Designing a minibinder for a clostridial DUF47 domain-containing protein

A lone tryptophan, the only one in the target sequence, marked one end of the binding site on this DUF47 domain-containing protein from Clostridia. From there the site ran along neighbouring helices, past aromatic, aliphatic and cysteine side chains. The binder was a 90-residue minibinder with three helices. All structures here were modelled, and every effect on binding is a prediction drawn from them, not a measurement.

Target sequence: KKSTLLSECIIEINRLEGDGDQLYTKAMRDLHVNSKDPIEIMVWSKTFNYFEGCCDACEDVANTMESIIMKNS

Starting design: GILKVLKELINKFKDLLEDFEKFTKSINDPDTSTDTIKKKADELEDAMEDFFDQMLKVISFMPGGDELRKFVKSKKEGVKEAFRAYRLLN

Predicted starting complex, target first:
Amino acid sequence: KKSTLLSECIIEINRLEGDGDQLYTKAMRDLHVNSKDPIEIMVWSKTFNYFEGCCDACEDVANTMESIIMKNS
Amino acid sequence: GILKVLKELINKFKDLLEDFEKFTKSINDPDTSTDTIKKKADELEDAMEDFFDQMLKVISFMPGGDELRKFVKSKKEGVKEAFRAYRLLN
Repeated sequence: KKSTLLSECIIEINRLEGDGDQLYTKAMRDLHVNSKDPIEIMVWSKTFNYFEGCCDACEDVANTMESIIMKNS
Repeated sequence: GILKVLKELINKFKDLLEDFEKFTKSINDPDTSTDTIKKKADELEDAMEDFFDQMLKVISFMPGGDELRKFVKSKKEGVKEAFRAYRLLN
């Protein structure tokens, strides 16, 4: 059934977003623990924030698609 | 159709998570060369851009998706800017 398969994709995307959040949190902790250079911390934390932003944007896309698909099913 | 595009988005997401983990391991390993870190950063940037591009394909199936499309494009440009700034500092 097409709507079931699409819902499974949405569930997987949400699970991957959770994985991304965990990787982001670990990366930020390790950066602050391992680095003594405030320039390095500033640069890489900005990069990590963009990675988290990618994950968040994808969650928004998936949730919007789910809403549209379920409404039109 | 949309199912194929969503499955491809899942694949791009998995690729992104893998590249992010490799990148963070490289910057935290004192034995990793600067050239290797730069290579991993380039791969991570490419993975983020590919991920945004795939999101835009998913949005193309949405009626009324213009605002979400603008949002995603803005995020993609932010990523390009962040990595450009990194390269100028190194």

Each trial mutated the current lead, meaning the best binder up to that point, and was compared with it.

Trial 1. L17R and M48T were made in the starting design. Binder Leu17, on helix 1, had lain against target Leu16, Leu23 and Phe51, while Met48, on helix 2, had met target Phe51 and Cys54. The pair was predicted to make a far looser binder and was dropped. No reliable binding position emerged. Burying a charge and shortening a neighbouring nonpolar side chain could each have disrupted the packing around target Phe51.

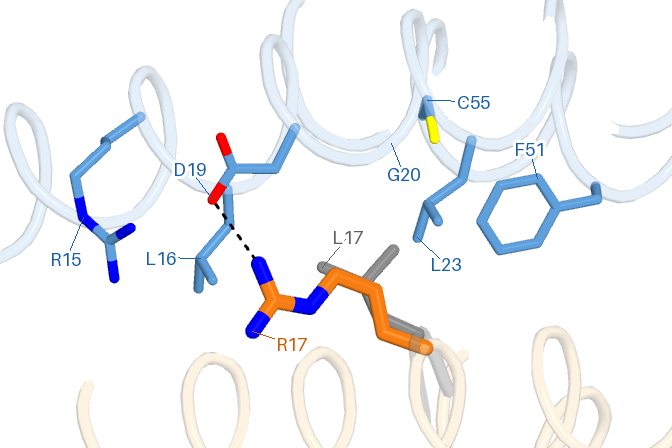
L17R near target Leu16, Leu23 and Phe51, with the old side chain gray, the new one orange and target residues blue. Here and below, any dashes link polar atoms that lie close in one sampled model; only those that persist from model to model count as bonds in the text.

Trial 2. L9K and I27S changed opposite ends of binder helix 1, where Leu9 had touched target Cys58 and Ile27 had rested on target Trp44 and Phe48. With both, the modelled association deteriorated sharply. The variant could not be placed with confidence and was set aside. Both mutations put polar groups against nonpolar surface, so either could have been responsible.

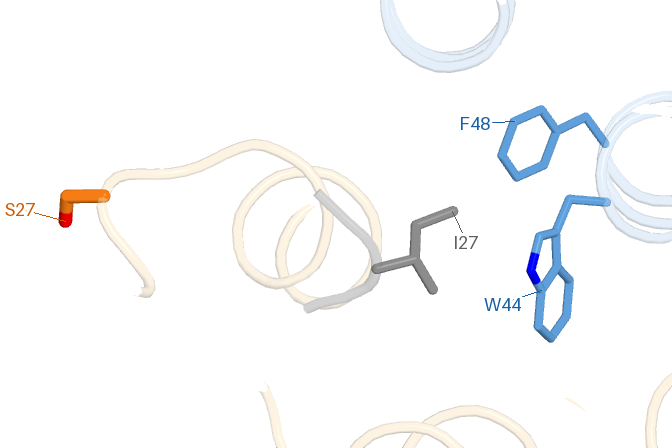
I27S, overlaid on the current lead's pose, beside target Trp44 and Phe48.

Trial 3. I10A trimmed a helix 1 side chain that had contacted target Cys9, Glu12 and Ile13. This binder was expected to track the current lead closely, and the mutation was not kept. Ala10 only grazed target Glu12, Ile13 and Leu16, but binder Leu6 gained target Met65 and binder Leu9 gained target Ile13. Those neighbours may have compensated, suggesting that bulk at position 10 was dispensable.

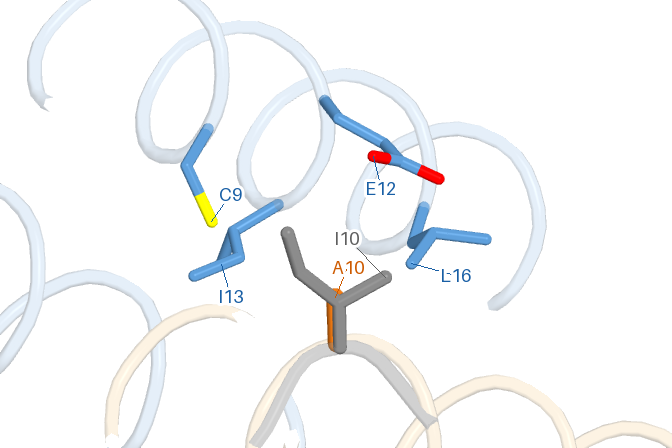
I10A with target Cys9, Glu12, Ile13 and Leu16.

Trial 4. G78E added a side chain on binder helix 3, where glycine had only brushed target Tyr50. It likely made a tighter binder, according to the prediction, and the variant became the current lead. Glu78 still hardly reached the tyrosine. Elsewhere, binder Phe23 picked up target Thr47 as binder Phe83 lost it. These contacts did not explain the gain. Glutamate may have steadied the helix better than flexible glycine while remaining comfortable in water.

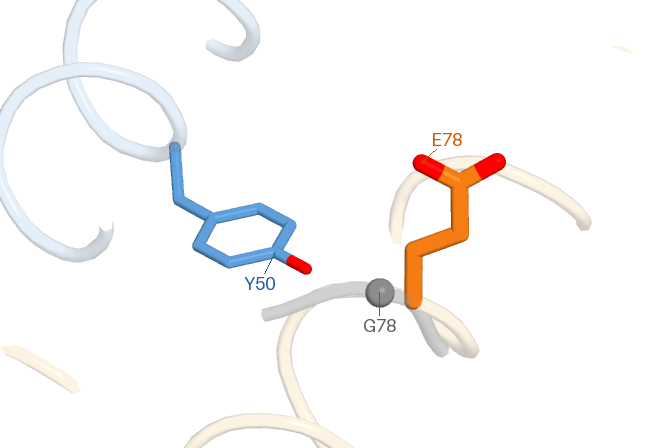
G78E next to target Tyr50.

Trial 5. F20N replaced a helix 1 ring that had nestled among target Leu23, Tyr24, Ala27, Phe48 and Phe51. The predicted association deteriorated greatly, and Phe20 stayed. The model found no dependable arrangement for the complex. A short amide probably left this aromatic pocket underfilled while shedding water for little return.

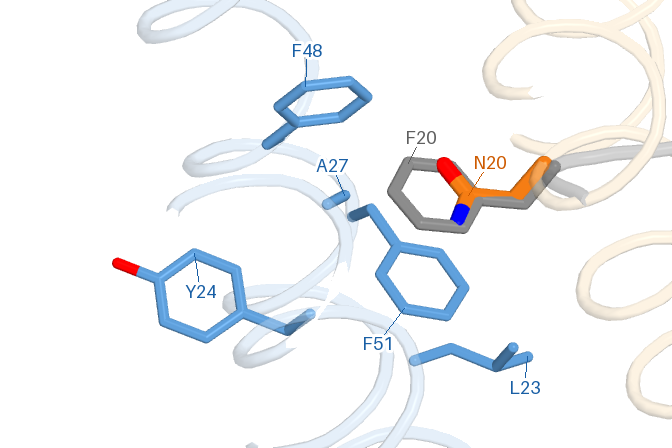
F20N among target Leu23, Tyr24, Ala27, Phe48 and Phe51.

Trial 6. L44Q altered binder helix 2, where Leu44 had made only glancing contact with target Thr47. With glutamine there, the binder was expected to fall far short of the current lead, so leucine was retained. The binder shifted on the target, and Gln44 just skimmed target Phe51. So little direct contact hardly accounted for the loss; the leucine may instead have supported the binder's own core.

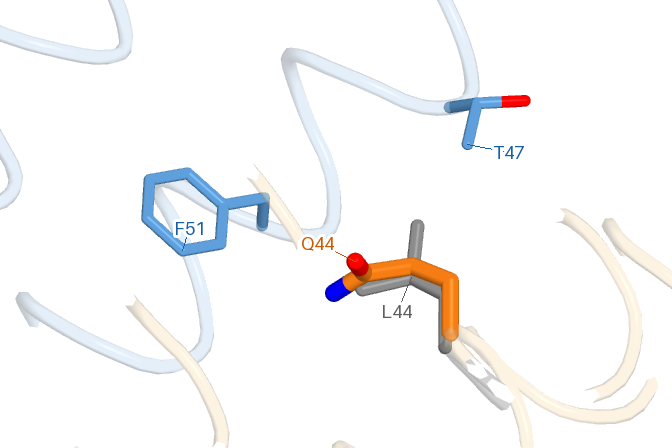
L44Q near target Thr47 and Phe51.

Trial 7. E78L exchanged the binder's glutamate at the fringe of target Tyr50 for a nonpolar residue. The result was likely a looser binder in the model, and Glu78 remained. Leu78 did settle against the tyrosine, but binder Phe23 lost target Thr47. Since leucine also forms helices well, helix stability alone seemed insufficient to explain this position; a polar side chain may have suited it better.

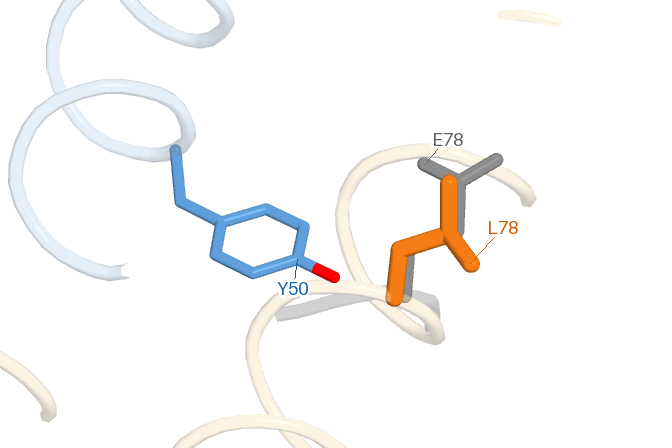
E78L beside target Tyr50.

Trial 8. F20W enlarged the binder ring that had occupied the pocket bounded by target Leu23, Tyr24, Ala27, Phe48 and Phe51. The computed association deteriorated steeply, and the variant was discarded. Trp20 kept the other pocket contacts but lost target Tyr24, and binder Phe13 parted from target Ile13. The indole was probably too large to seat properly, so being aromatic was not enough.

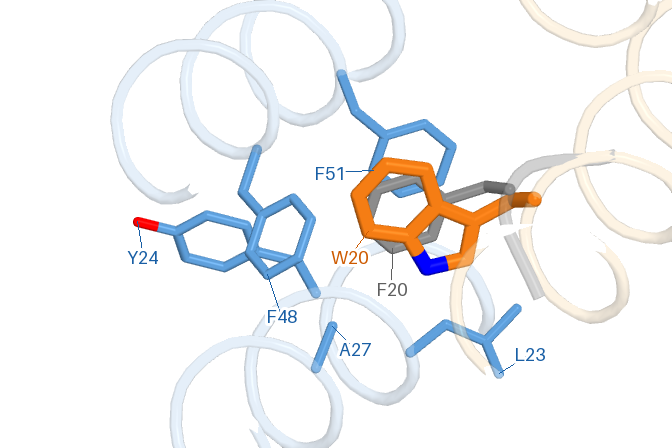
F20W with target Leu23, Tyr24, Ala27, Phe48 and Phe51.

Trial 9. L6P and F20Y both fell on binder helix 1, where Leu6 had touched target Cys9 and Phe20 had filled the aromatic pocket. With them, the binder was predicted to underperform the current lead badly, and neither was kept. Its placement was uncertain. Proline may have broken the helix, or the tyrosine hydroxyl may have lacked room or a partner; the trial could not separate these effects.

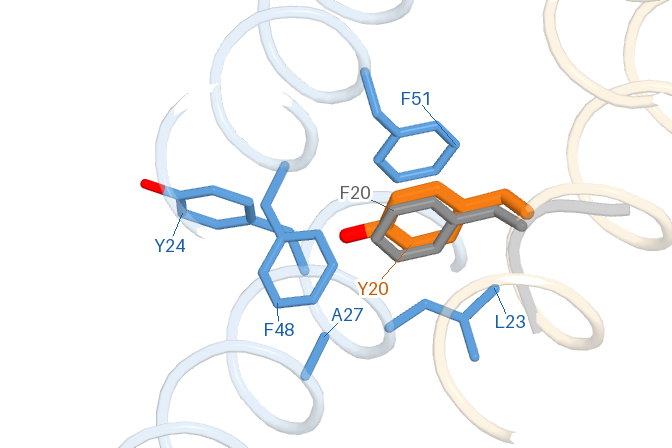
F20Y, overlaid on the current lead's pose, among target Leu23, Tyr24, Ala27, Phe48 and Phe51.

Trial 10. F20E and L44N replaced the binder's pocket-filling phenylalanine and its leucine near target Thr47. Together they were predicted to make a much looser binder and were dropped. No convincing complex formed in the model. Polar replacements at each position had already fared poorly alone, and a carboxylate among nonpolar target residues was probably costly.

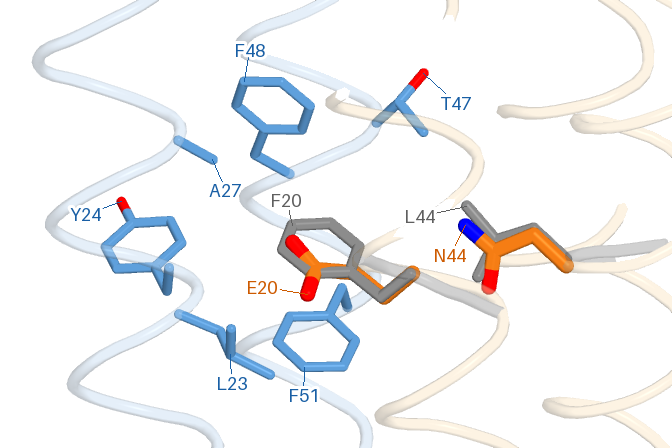
F20E and L44N, overlaid on the current lead's pose, with target Leu23, Tyr24, Thr47, Phe48 and Phe51.

Trial 11. F13I and F52L removed two binder rings. Phe13, on helix 1, had spanned target Ile13, Leu16, Glu17, Cys55 and Cys58, and Phe52, on helix 2, had covered target Cys54. The modelled association deteriorated severely, leaving the current lead unchanged. Leu52 still met target Cys54, but binder Ile13 no longer reached target Glu17 or Cys55. Binder Leu9 and Met48 also lost their cysteine contacts, suggesting a looser fit along the middle of the site.

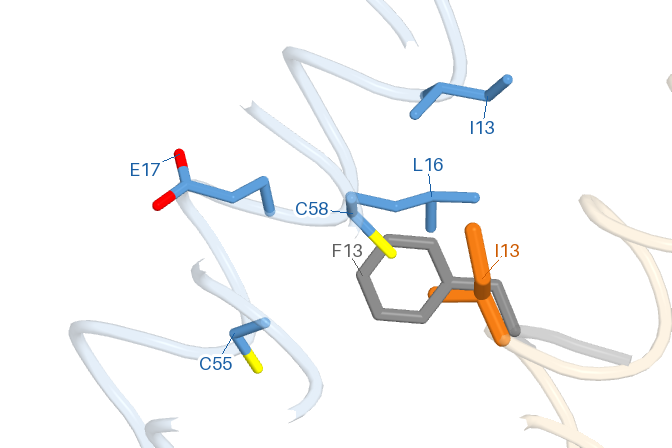
F13I, from the double mutant, with target Ile13, Leu16, Glu17, Cys55 and Cys58.

Trial 12. F13I was made alone, replacing the binder ring that had stretched from target Ile13 to Cys55. This binder was expected to trail the current lead by a wide margin, so Phe13 stayed. The isoleucine again missed target Glu17 and Cys55, while binder Val58 and Ile59 lost target Val61. The mutation was thus damaging without F52L, probably because a short, branched side chain could not match the ring's reach.

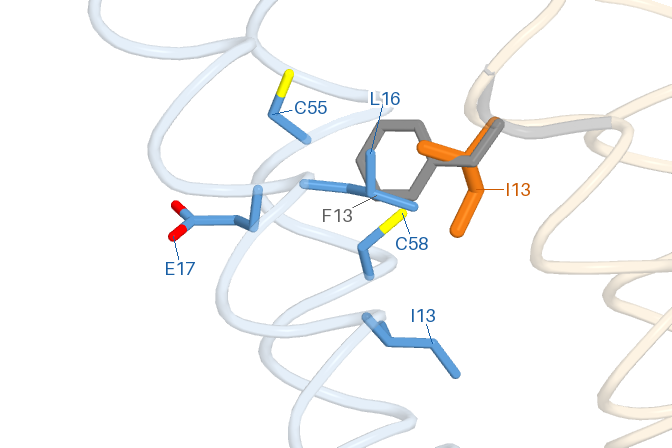
F13I alone, with target Ile13, Leu16, Glu17, Cys55 and Cys58.

Trial 13. L9W and L68F enlarged binder Leu9, which had touched target Cys58, and Leu68 on helix 3, which had met target Val61 and Thr64. The pair likely made a far looser binder in the prediction and was not adopted. Trp9 added target Ile13 and Val61, and Phe68 added target Asp60. However, binder Phe51 lost target Cys58, and binder Val58 and Met62 lost target Val61. One or both rings may have crowded out their neighbours.

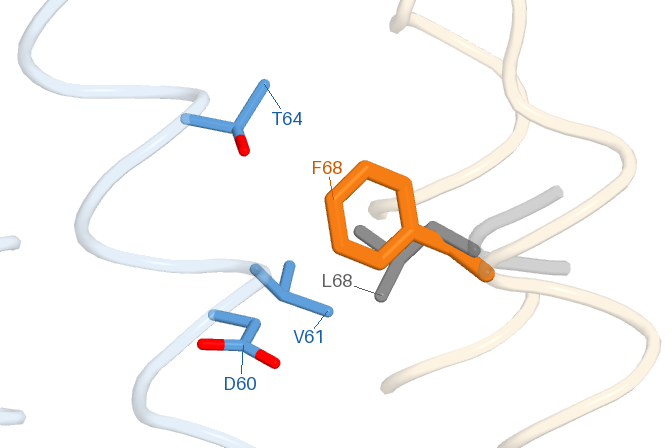
L68F against target Asp60, Val61 and Thr64.

Trial 14. L17Y and E78D changed the binder's leucine against target Leu16, Leu23 and Phe51 and its glutamate near target Tyr50. The predicted association deteriorated heavily, and both were dropped. Tyr17 kept only target Leu23, binder Phe20 lost target Tyr24, and Asp78 leaned on target Tyr50. The bulky tyrosine may have fitted poorly, although aspartate's weak preference for helices could also have contributed.

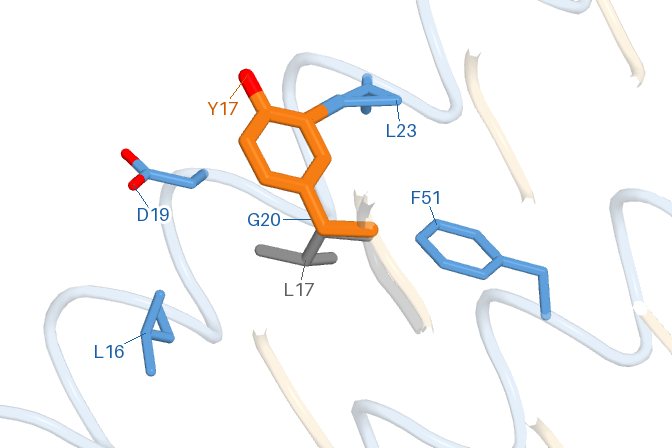
L17Y near target Leu16, Asp19, Gly20, Leu23 and Phe51.

Trial 15. L68Y replaced the helix 3 leucine that had lain on target Val61 and Thr64. With it, the binder was expected to underperform the current lead, and leucine was kept. Tyr68 rested on target Asp60 instead of either former partner, and binder Phe13, Phe23 and Met48 each lost some packing. The longer, partly polar side chain apparently could not use the surface that leucine had covered.

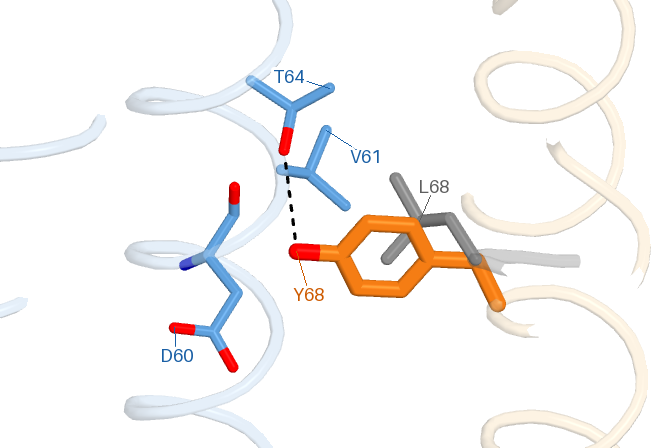
L68Y with target Asp60, Val61 and Thr64.

Trial 16. L9N put an amide of similar size where binder Leu9 had contacted target Cys58. It was predicted to make a much looser binder and went no further. Asn9 only grazed target Ile13 and Cys58, and binder Met55 lost target Val61. Although leucine's contact had looked modest, this spot seemed to need nonpolar character, and asparagine may also have weakened the helix.

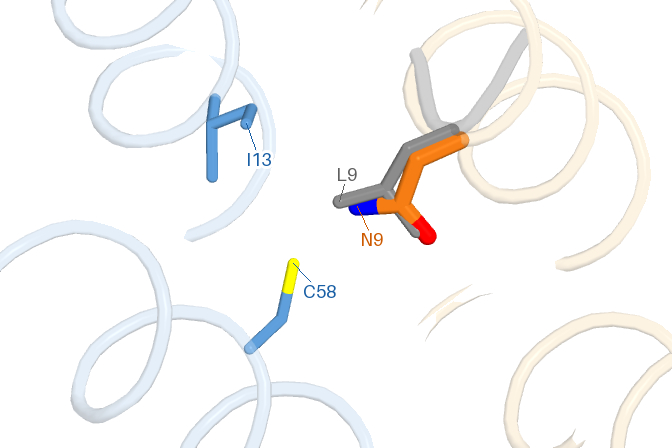
L9N beside target Ile13 and Cys58.

Trial 17. I10W and M55W introduced two tryptophans into the binder. Ile10 had touched target Cys9, Glu12 and Ile13, and Met55, on helix 2, had lain across target Ala57, Cys58 and Val61. The computed association deteriorated drastically, and the pair was abandoned. The model gave no trustworthy placement. Either indole may have been too bulky to let the helices close onto the target.

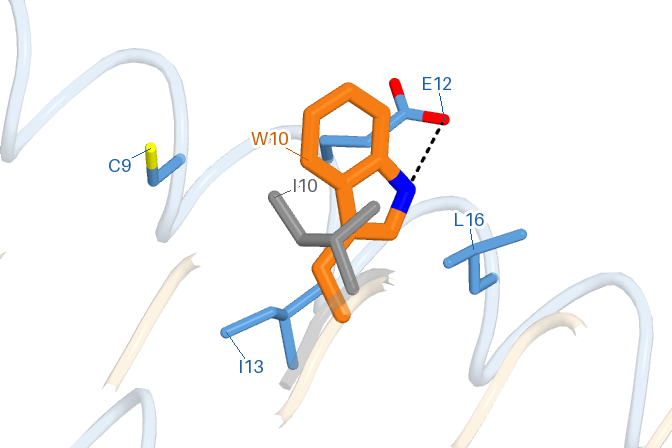
I10W near target Cys9, Glu12, Ile13 and Leu16.

Trial 18. T24V and M55Q changed binder Thr24, which had met target Ala27 and Phe48 from helix 1, and Met55, which had covered target Ala57, Cys58 and Val61. With both, the binder was predicted to outbind the current lead, and it took over that role. Both new residues kept the old contacts, and Gln55 added a hydrogen bond to the backbone of target Cys54. Valine plausibly suited its nonpolar surroundings by swapping a hydroxyl for a methyl, while glutamine offered methionine's reach with a polar tip. Neither was tested alone, so the credit belonged to the pair.

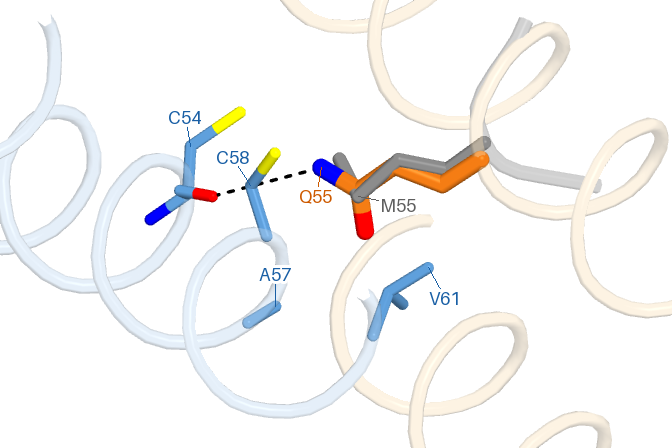
M55Q with target Cys54, Ala57, Cys58 and Val61.

Trial 19. T32S and Q55A changed a binder loop residue without lasting target contact and the glutamine that had bonded to target Cys54 and touched Ala57, Cys58 and Val61. The pair likely made a far looser binder in the model, and neither was carried forward. Ser32 and Ala55 both lacked persistent contact with the target. Losing the glutamine's packing and hydrogen bond was the likelier cause, though a loop effect could not be excluded.

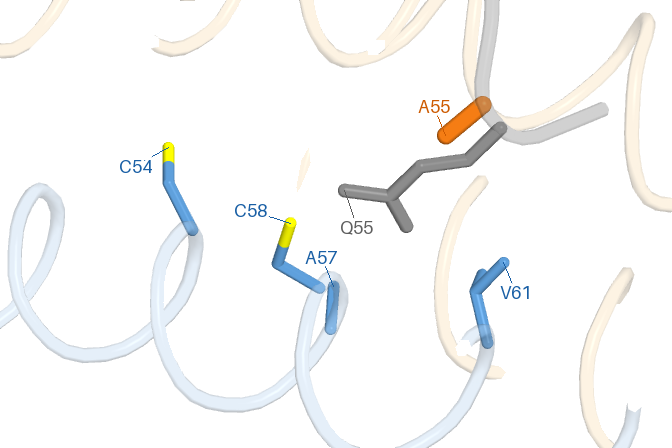
Q55A near target Cys54, Ala57, Cys58 and Val61.

The best design overall came from trial 18 and carried T24V, M55Q and G78E. It was predicted to bind far better than the starting design, with a confidently modelled interface.

Final design: GILKVLKELINKFKDLLEDFEKFVKSINDPDTSTDTIKKKADELEDAMEDFFDQQLKVISFMPGGDELRKFVKSKKEEVKEAFRAYRLLN

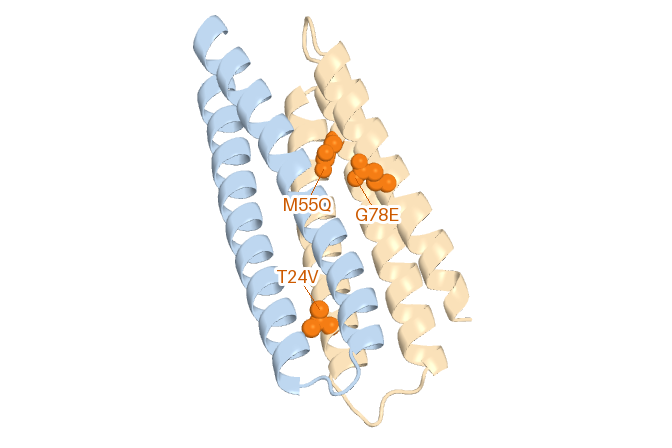
The whole final complex, with the target pale blue, the binder pale orange and side chains that differ from the start as orange spheres.

For this target, the predictions favored a closely fitted nonpolar stripe along binder helix 1. Its clearest requirements were phenylalanine at position 20, among target Leu23, Tyr24, Phe48 and Phe51, and phenylalanine at position 13, reaching target Cys55 and Cys58. Leucine was preferred at binder positions 9 and 17, although 17 was only changed in pairs. Binder Phe23 and Ile27 covered target Trp44 and Phe48, while position 10 tolerated alanine.

On the other binder helices, the predictions favored leucine at 44 and 68 and glutamate at 78. They also favored glutamine at 55, bonded to the target backbone at Cys54, in combination with valine at 24. They disfavored polar or charged groups in the nonpolar pockets, shortened phenylalanine anchors, and larger rings in places that were already filled. New contacts made by a mutated residue were no guarantee of better predicted binding, particularly when other binder residues lost theirs.